# Nanobody design review: the RapZ C-terminal domain-containing protein of Corynebacterium diphtheriae

Target sequence: MIHLISCSAKTAKNLKEKYPHAAMVDVRHLHDPSPTCQDLFGDDLQVFDAMTNTYADKLMVFNAIGLVSQEAKTHGKVIVFCEGGWQRSVAIVEHAAMSLIGYRVKITHMEAIPQNPNLTPHDVLQMMRSELADMRRYDEPLTVEEFAYHVHNLEEALGETDV

Starting nanobody, numbered sequentially along the chain: ELQLVESGGGLVQAGGSLTVSCAASGFTFSNYTMGWSRQAPGKERELVAAIDSDGFTGKADTVKGRFTISRDNAKNTLYLQMNSLKPEDTAMYYCAKQKYIGRNRIWYWGQGTQVTVSG

Backbone model:
Amino acid sequence: MIHLISCSAKTAKNLKEKYPHAAMVDVRHLHDPSPTCQDLFGDDLQVFDAMTNTYADKLMVFNAIGLVSQEAKTHGKVIVFCEGGWQRSVAIVEHAAMSLIGYRVKITHMEAIPQNPNLTPHDVLQMMRSELADMRRYDEPLTVEEFAYHVHNLEEALGETDV
Amino acid sequence: ELQLVESGGGLVQAGGSLTVSCAASGFTFSNYTMGWSRQAPGKERELVAAIDSDGFTGKADTVKGRFTISRDNAKNTLYLQMNSLKPEDTAMYYCAKQKYIGRNRIWYWGQGTQVTVSG
């Protein structure tokens, strides 16, 4: 099982203490997309496009993706971080995962905020059922934090559908 | 309601070709990374191909050069073109949708379509 984690530099310090054997990949040297991509999460194409605007930036992004993919195969757990943890580290993790198709890959974006305004209680329930099926099949339990976050989303969605 | 409905599975001879399709509904299809997974009897489910919202693709080494993933965002349809099929490709093939709940990636799966490669 490969685990790719994106986070802020502050969160990366805490994660290194929790997972001292994890590989750490600093991507703060990559072009900062925030001036043109305010409030976009790093999985948005516009973020990646801004990070790769010049040939030199594209080369650095490609090298970072390759490093993360290589470290994932060697260490199993890779913590990728930028300053804010919202954009650069997320984009690198998303693209490294595309080079790891065929591996069992778990992705966690530590600074994520839900971006789907149309989530219904049914959508959340189906997502939780899929997670439970994976837990049973691969014998890989949710963390307390992951479980609490699913419960929180369900409670919010139920409140949003009250008449 | 989120729905992923696979079709196009069947029996094919080794060396043959087959295209499976996934009709998606209940979400903005063009915004999400989509993929194909497969599960053979007694084996773990494996993701064999994925395509993101900008059309960038990834494939497992076991299917490189033989399988092509594509999407038609106007039709909300995901495709897997499978060429040079081998008996080892025999599996239930599932359409998969990537989504994040909070911090964690999750895959939604359809009901699957059976692909059987004989010979």

All structures and binding effects described here are computed rather than measured.

## CDR3 and the edge of CDR2

The first candidate makes the change I101->H in the binder's CDR3, where the isoleucine rests against target helix residue M127. Once it is in the sequence, predicted affinity is far lower. No reliable bound pose emerges, so the cause is uncertain, but a polar ring may be a poor substitute for an aliphatic chain beside methionine. The starting design remains the current lead.

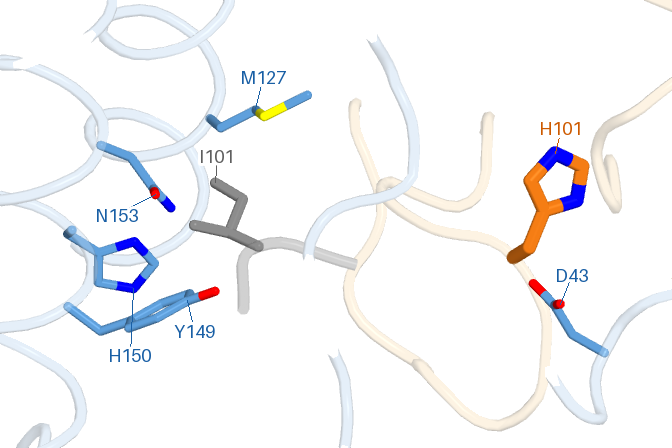
Binder I101->H overlaid on the earlier pose near target M127, Y149 and N153, with the old side chain gray, the new one orange and target residues blue. Dashes in these pictures mark polar contacts in a single prediction; the text follows the consensus of the predictions, so the two can differ.

K59->I alters a CDR2 lysine that only grazes the target's own I101. As modeled, it appears to leave binding essentially unaffected. Isoleucine makes the same marginal contact, which suggests that its hydrophobic surface finds little to bury. The current lead keeps K59.

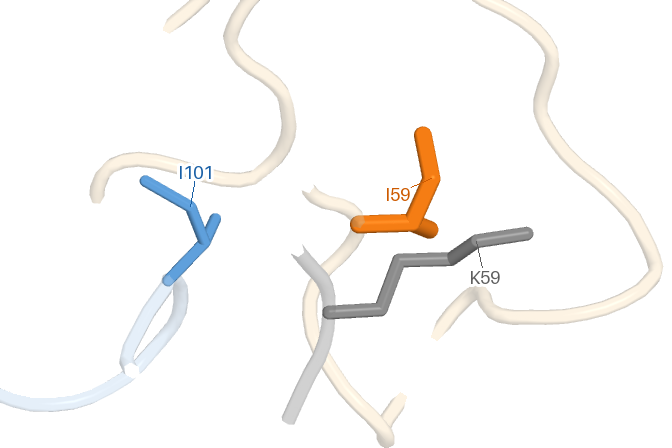
Binder K59->I beside target I101.

K99->N replaces a CDR3 lysine that brushes target L119. With this variant, the nanobody is predicted to bind more tightly, and it becomes the current lead. The asparagine only skims target N116, while binder Y100 loses its packing against target E94 and I107. These contacts do not explain the gain.

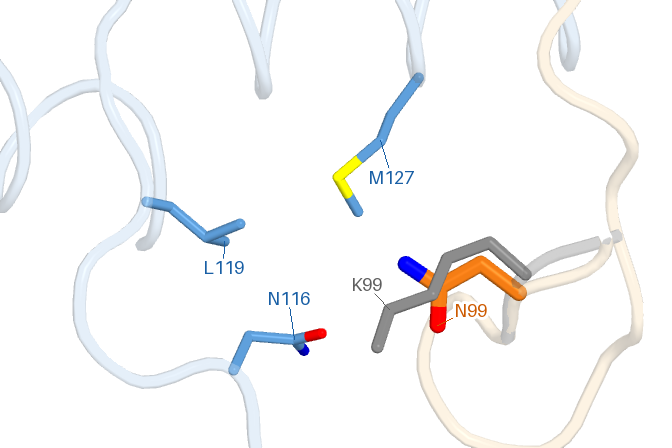
Binder K99->N with target N116, L119 and M127.

## CDR3 along the target's strand

Y100->T changes a binder tyrosine that hydrogen-bonds to target E94 and H109 and lies against the latter. As a result, computed affinity drops sharply, and Y100 stays. The candidate has no trustworthy pose. Threonine retains a hydroxyl, but is probably too short to bridge the helix bearing E94 and the strand bearing H109.

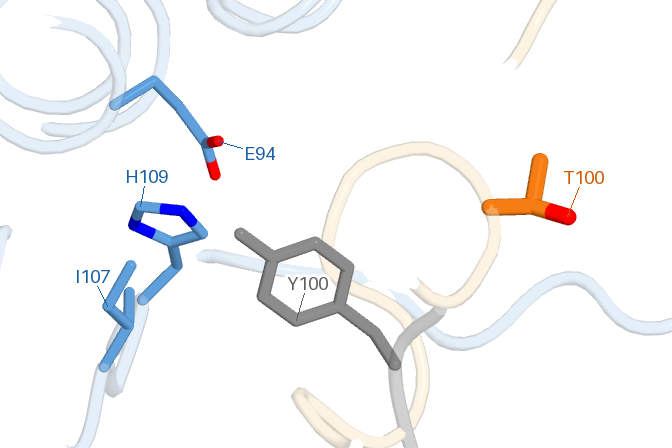
Binder Y100->T overlaid on the earlier pose, with target E94, I107 and H109.

R103->L removes a binder arginine that packs against target H109 and M110, hydrogen-bonds to their backbones and forms a salt bridge with target E145. Per the model, the change probably does little to affinity, and it is not kept. Leucine preserves the main-chain bond to H109 and sits against target M110 and A112. The charge therefore seems dispensable when backbone pairing and M110 packing survive.

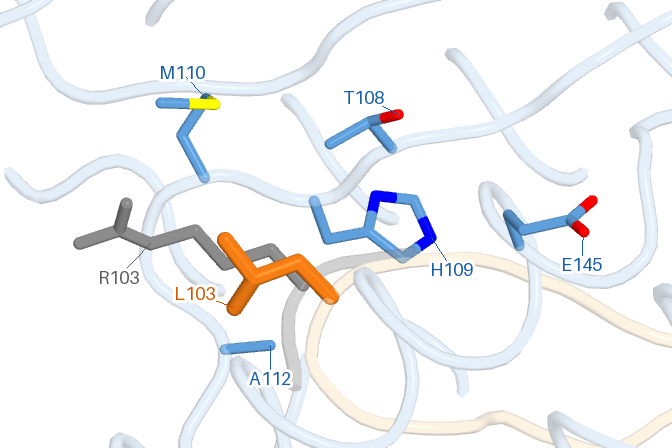
Binder R103->L with target H109, M110, A112 and E145.

R105->W replaces a binder arginine that pairs backbone to backbone with target I107, lies along its side chain and hydrogen-bonds to the backbone of target V105. The predicted consequence for complex formation is a large loss, so R105 stays. No dependable pose is found. Tryptophan plausibly cannot reproduce the arginine's bond to V105, and its rigid bulk may add to the difficulty.

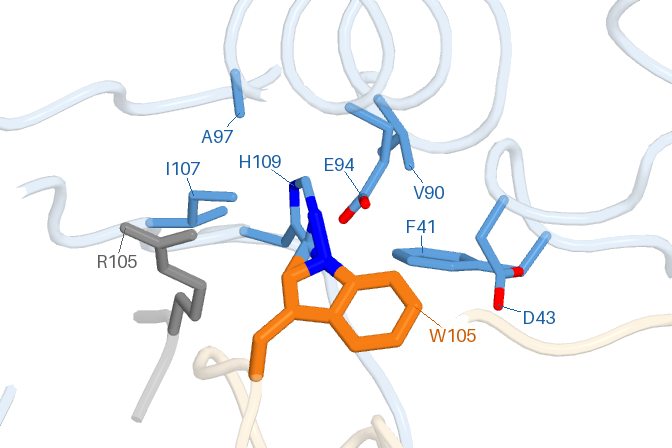
Binder R105->W with target E94, A97, I107 and H109.

## The flanking helices and loop

I106->V shortens a CDR3 side chain that contacts target helix residue M127. With valine in place, affinity is expected to be higher, and this candidate becomes the current lead, retaining N99. Valine touches target M127, E131 and N153, while binder L2, N99 and I101 gain packing against target D123, M127 and E156, respectively. The smaller side chain may let the loop settle closer to the helices.

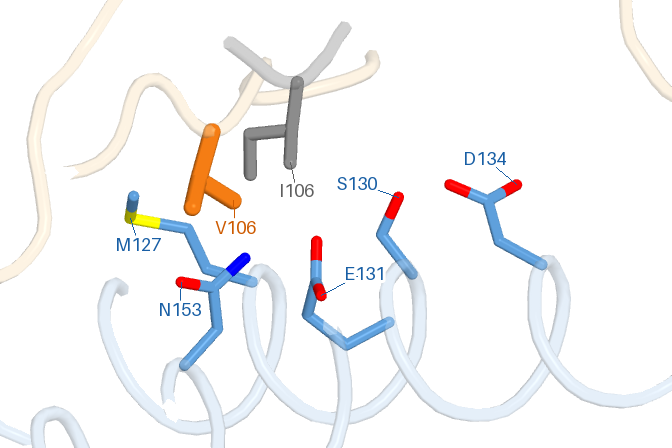
Binder I106->V with target M127, E131 and N153.

G58->V adds a side chain in CDR2, where glycine makes only glancing contact with target M98 and I101. In the model, this appears to impair binding severely, and G58 is retained. The nanobody cannot be placed with confidence. Valine may crowd the target surface, or disfavor a backbone shape that glycine allows.

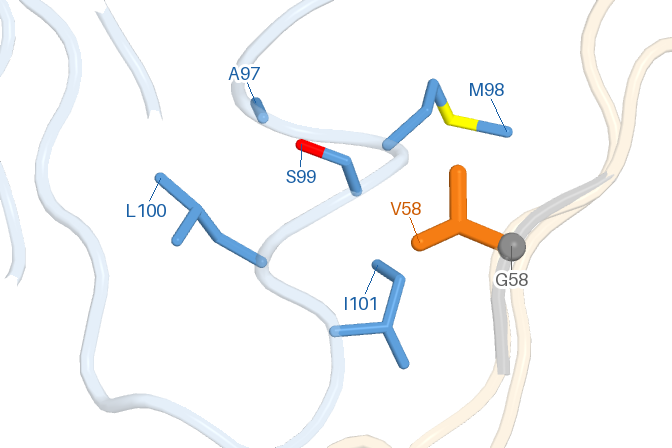
Binder G58->V overlaid on the earlier pose near target M98 and I101.

## CDR3 between strand and helices

N104->M replaces a binder asparagine that hydrogen-bonds to target T108 and N153 and nestles against target Y149 and N153. This variant is predicted to bind more loosely and is set aside. Methionine makes only faint contact with target I107 and E131. Binder L2 also loses its hold on target D123, as does binder I101 on target E156. The amide probably helps seat the loop by linking strand to helix.

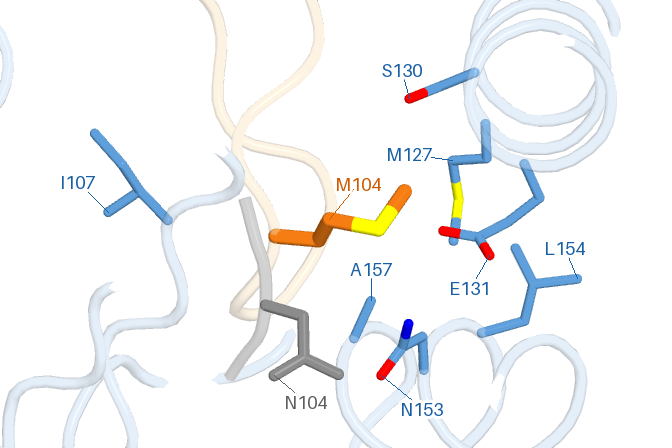
Binder N104->M with target I107, E131 and N153.

R105->I returns to the binder arginine that engages target V105 and I107 and, in the current lead, also makes a backbone hydrogen bond to target Y149. Modeled affinity decreases steeply as a result, and the change is dropped. Isoleucine keeps the I107 pairing and packs against target I107 and H109, but the bonds to V105 and Y149 disappear, as does that between binder Q98 and target E94. As with tryptophan, hydrophobic surface seems unable to replace arginine's long polar reach.

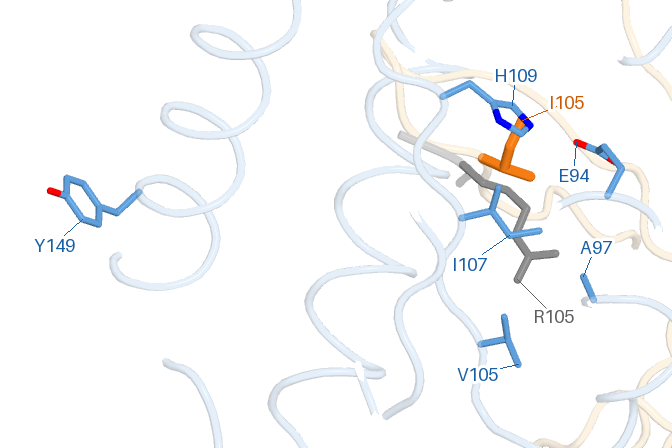
Binder R105->I with target V105, I107, H109 and Y149.

Y100->H exchanges the binder tyrosine that bonds to target E94 and H109, and which now also touches target P114 and makes a backbone bond to target N116. Per the model, this probably lowers affinity greatly, so the current lead stands. No credible pose results. Together with threonine, histidine suggests that neither a hydroxyl nor a ring suffices without tyrosine's length.

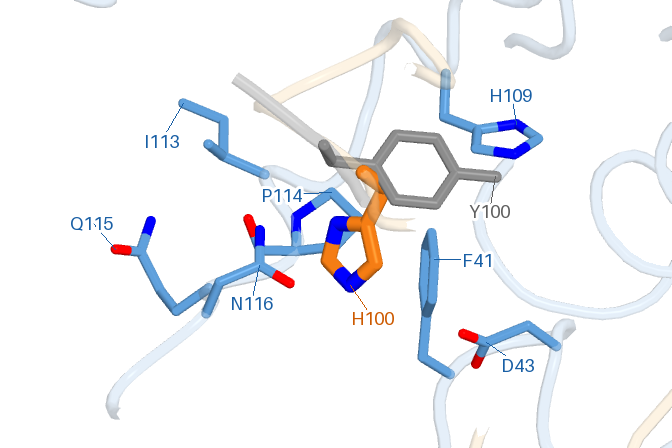
Binder Y100->H overlaid on the earlier pose, with target H109, P114 and N116.

R103->Y puts a ring in place of the binder arginine that now lies against target H109, M110 and I113. The computed effect on complex formation is a large loss, and the change is not kept. The main-chain bond to H109 persists, but the tyrosine leaves M110 for target Y149 and the pose shifts. Binder L2 parts from target D123, and binder E44 loses its salt bridge with target R104. The ring may not fit where a more flexible chain does.

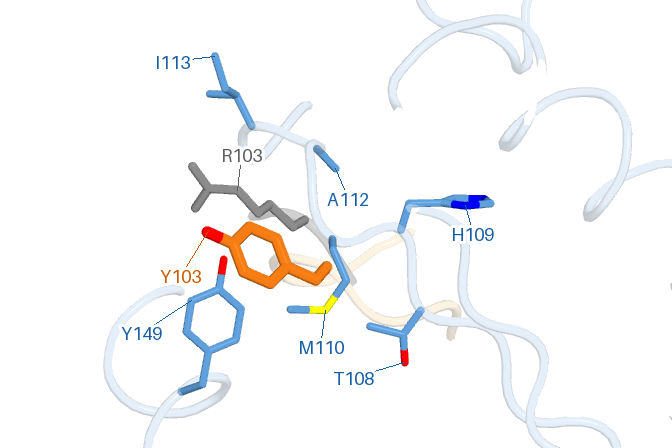
Binder R103->Y with target H109, M110, I113 and Y149.

N104->F replaces the binder amide that links target T108 and N153. Once phenylalanine is in the sequence, predicted affinity is lower, and N104 stays. The ring contacts target T108, E146 and Y149, but the hydrogen bonds are gone, and binder L2 and A60 lose contact with target D123 and I101. As with methionine, the missing polar link is the likely cost.

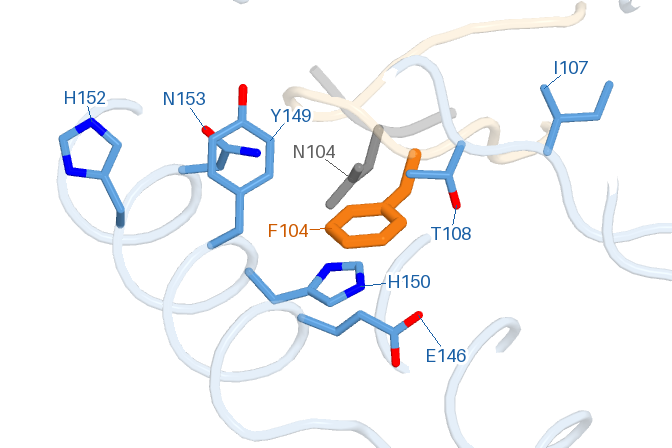
Binder N104->F with target T108, E146, Y149 and N153.

R103->K keeps the positive charge of the binder arginine that contacts target H109, M110 and I113. The change appears to enhance modeled binding, and it joins N99 and V106 in the current lead. Lysine retains only the main-chain bond to H109 and the packing on M110. A slimmer tip may be easier to accommodate, though the contacts alone do not account for the improvement.

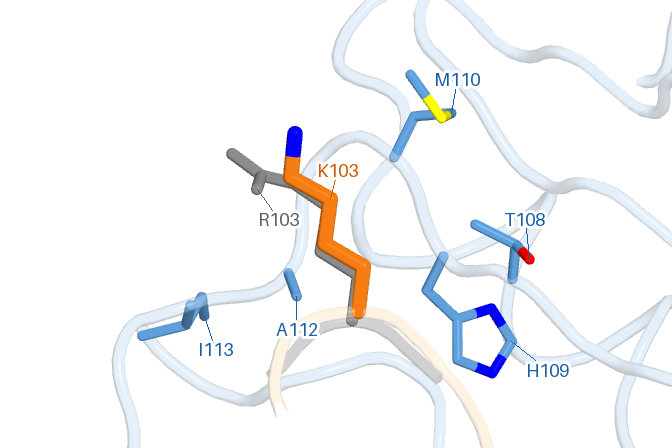
Binder R103->K with target H109, M110 and I113.

## CDR1 and the surface around target M98

T33->Y enlarges a CDR1 threonine that just reaches target M98. With this variant, the nanobody is predicted to bind far more loosely, and T33 stays. Tyrosine packs against target L45, E94, H95 and M98 and hydrogen-bonds to H95, and binder D52 and F56 gain contacts too. However, binder L47 loses its backbone bond to target G102, while binder A50 and D54 separate from target I101 and L45. The ring probably gains its contacts by unseating the neighboring framework and CDR2.

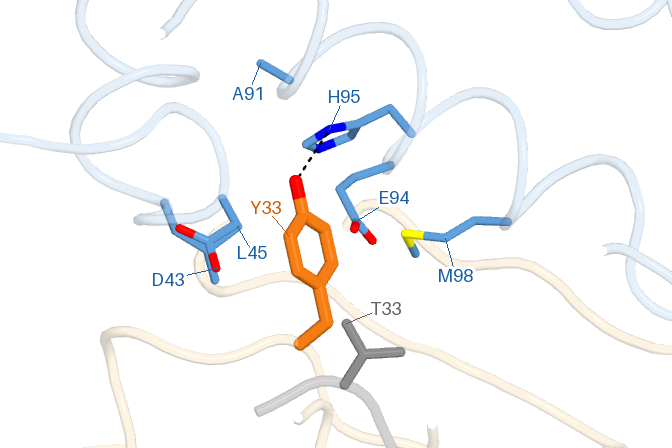
Binder T33->Y with target L45, E94, H95 and M98.

## The interface as a whole

The best design in the series combines K99->N, I106->V and R103->K, and its predicted binding is far better than that of the start, with a confidently modeled interface.

Final sequence: ELQLVESGGGLVQAGGSLTVSCAASGFTFSNYTMGWSRQAPGKERELVAAIDSDGFTGKADTVKGRFTISRDNAKNTLYLQMNSLKPEDTAMYYCAKQNYIGKNRVWYWGQGTQVTVSG

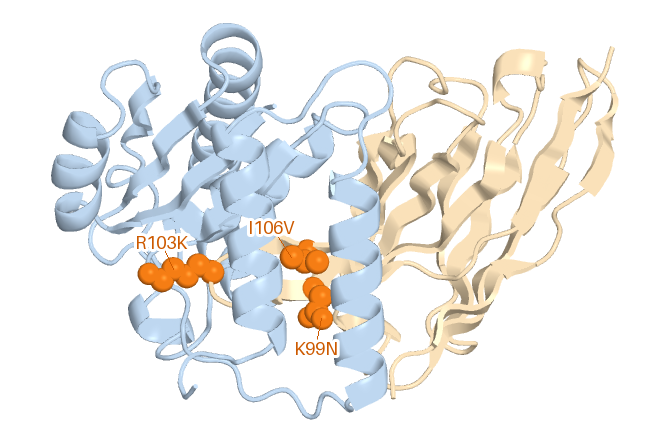
The whole final complex, with the target pale blue, the binder pale orange and side chains that differ from the start shown as orange spheres.

The predictions favor a CDR3 whose backbone pairs with target H109 and I107 through binder positions 103 and 105. Around that pairing, they favor specific polar side chains: tyrosine at 100 for target E94 and H109, asparagine at 104 for target T108 and N153, and arginine at 105 for the backbone of target V105. Binder position 103 suits a flexible, nonaromatic chain against target M110, with lysine the best of those tried.

Toward the helices carrying target M127 and N153, the preferred binder residues are asparagine at 99, isoleucine at 101 and valine at 106. Binder L47, A50, F56 and A60 cover the hydrophobic patch at target M98 and I101, although no candidate varies them, and nearby binder position 59 accepts lysine or isoleucine about equally.

The predictions argue against adding bulk at binder positions 33 and 58, shortening Y100, placing histidine at 101 or tyrosine at 103, and trading the hydrogen bonds of N104 or R105 for hydrophobic surface. They favor changes that preserve the seating of the whole nanobody over those that add local contacts at its expense.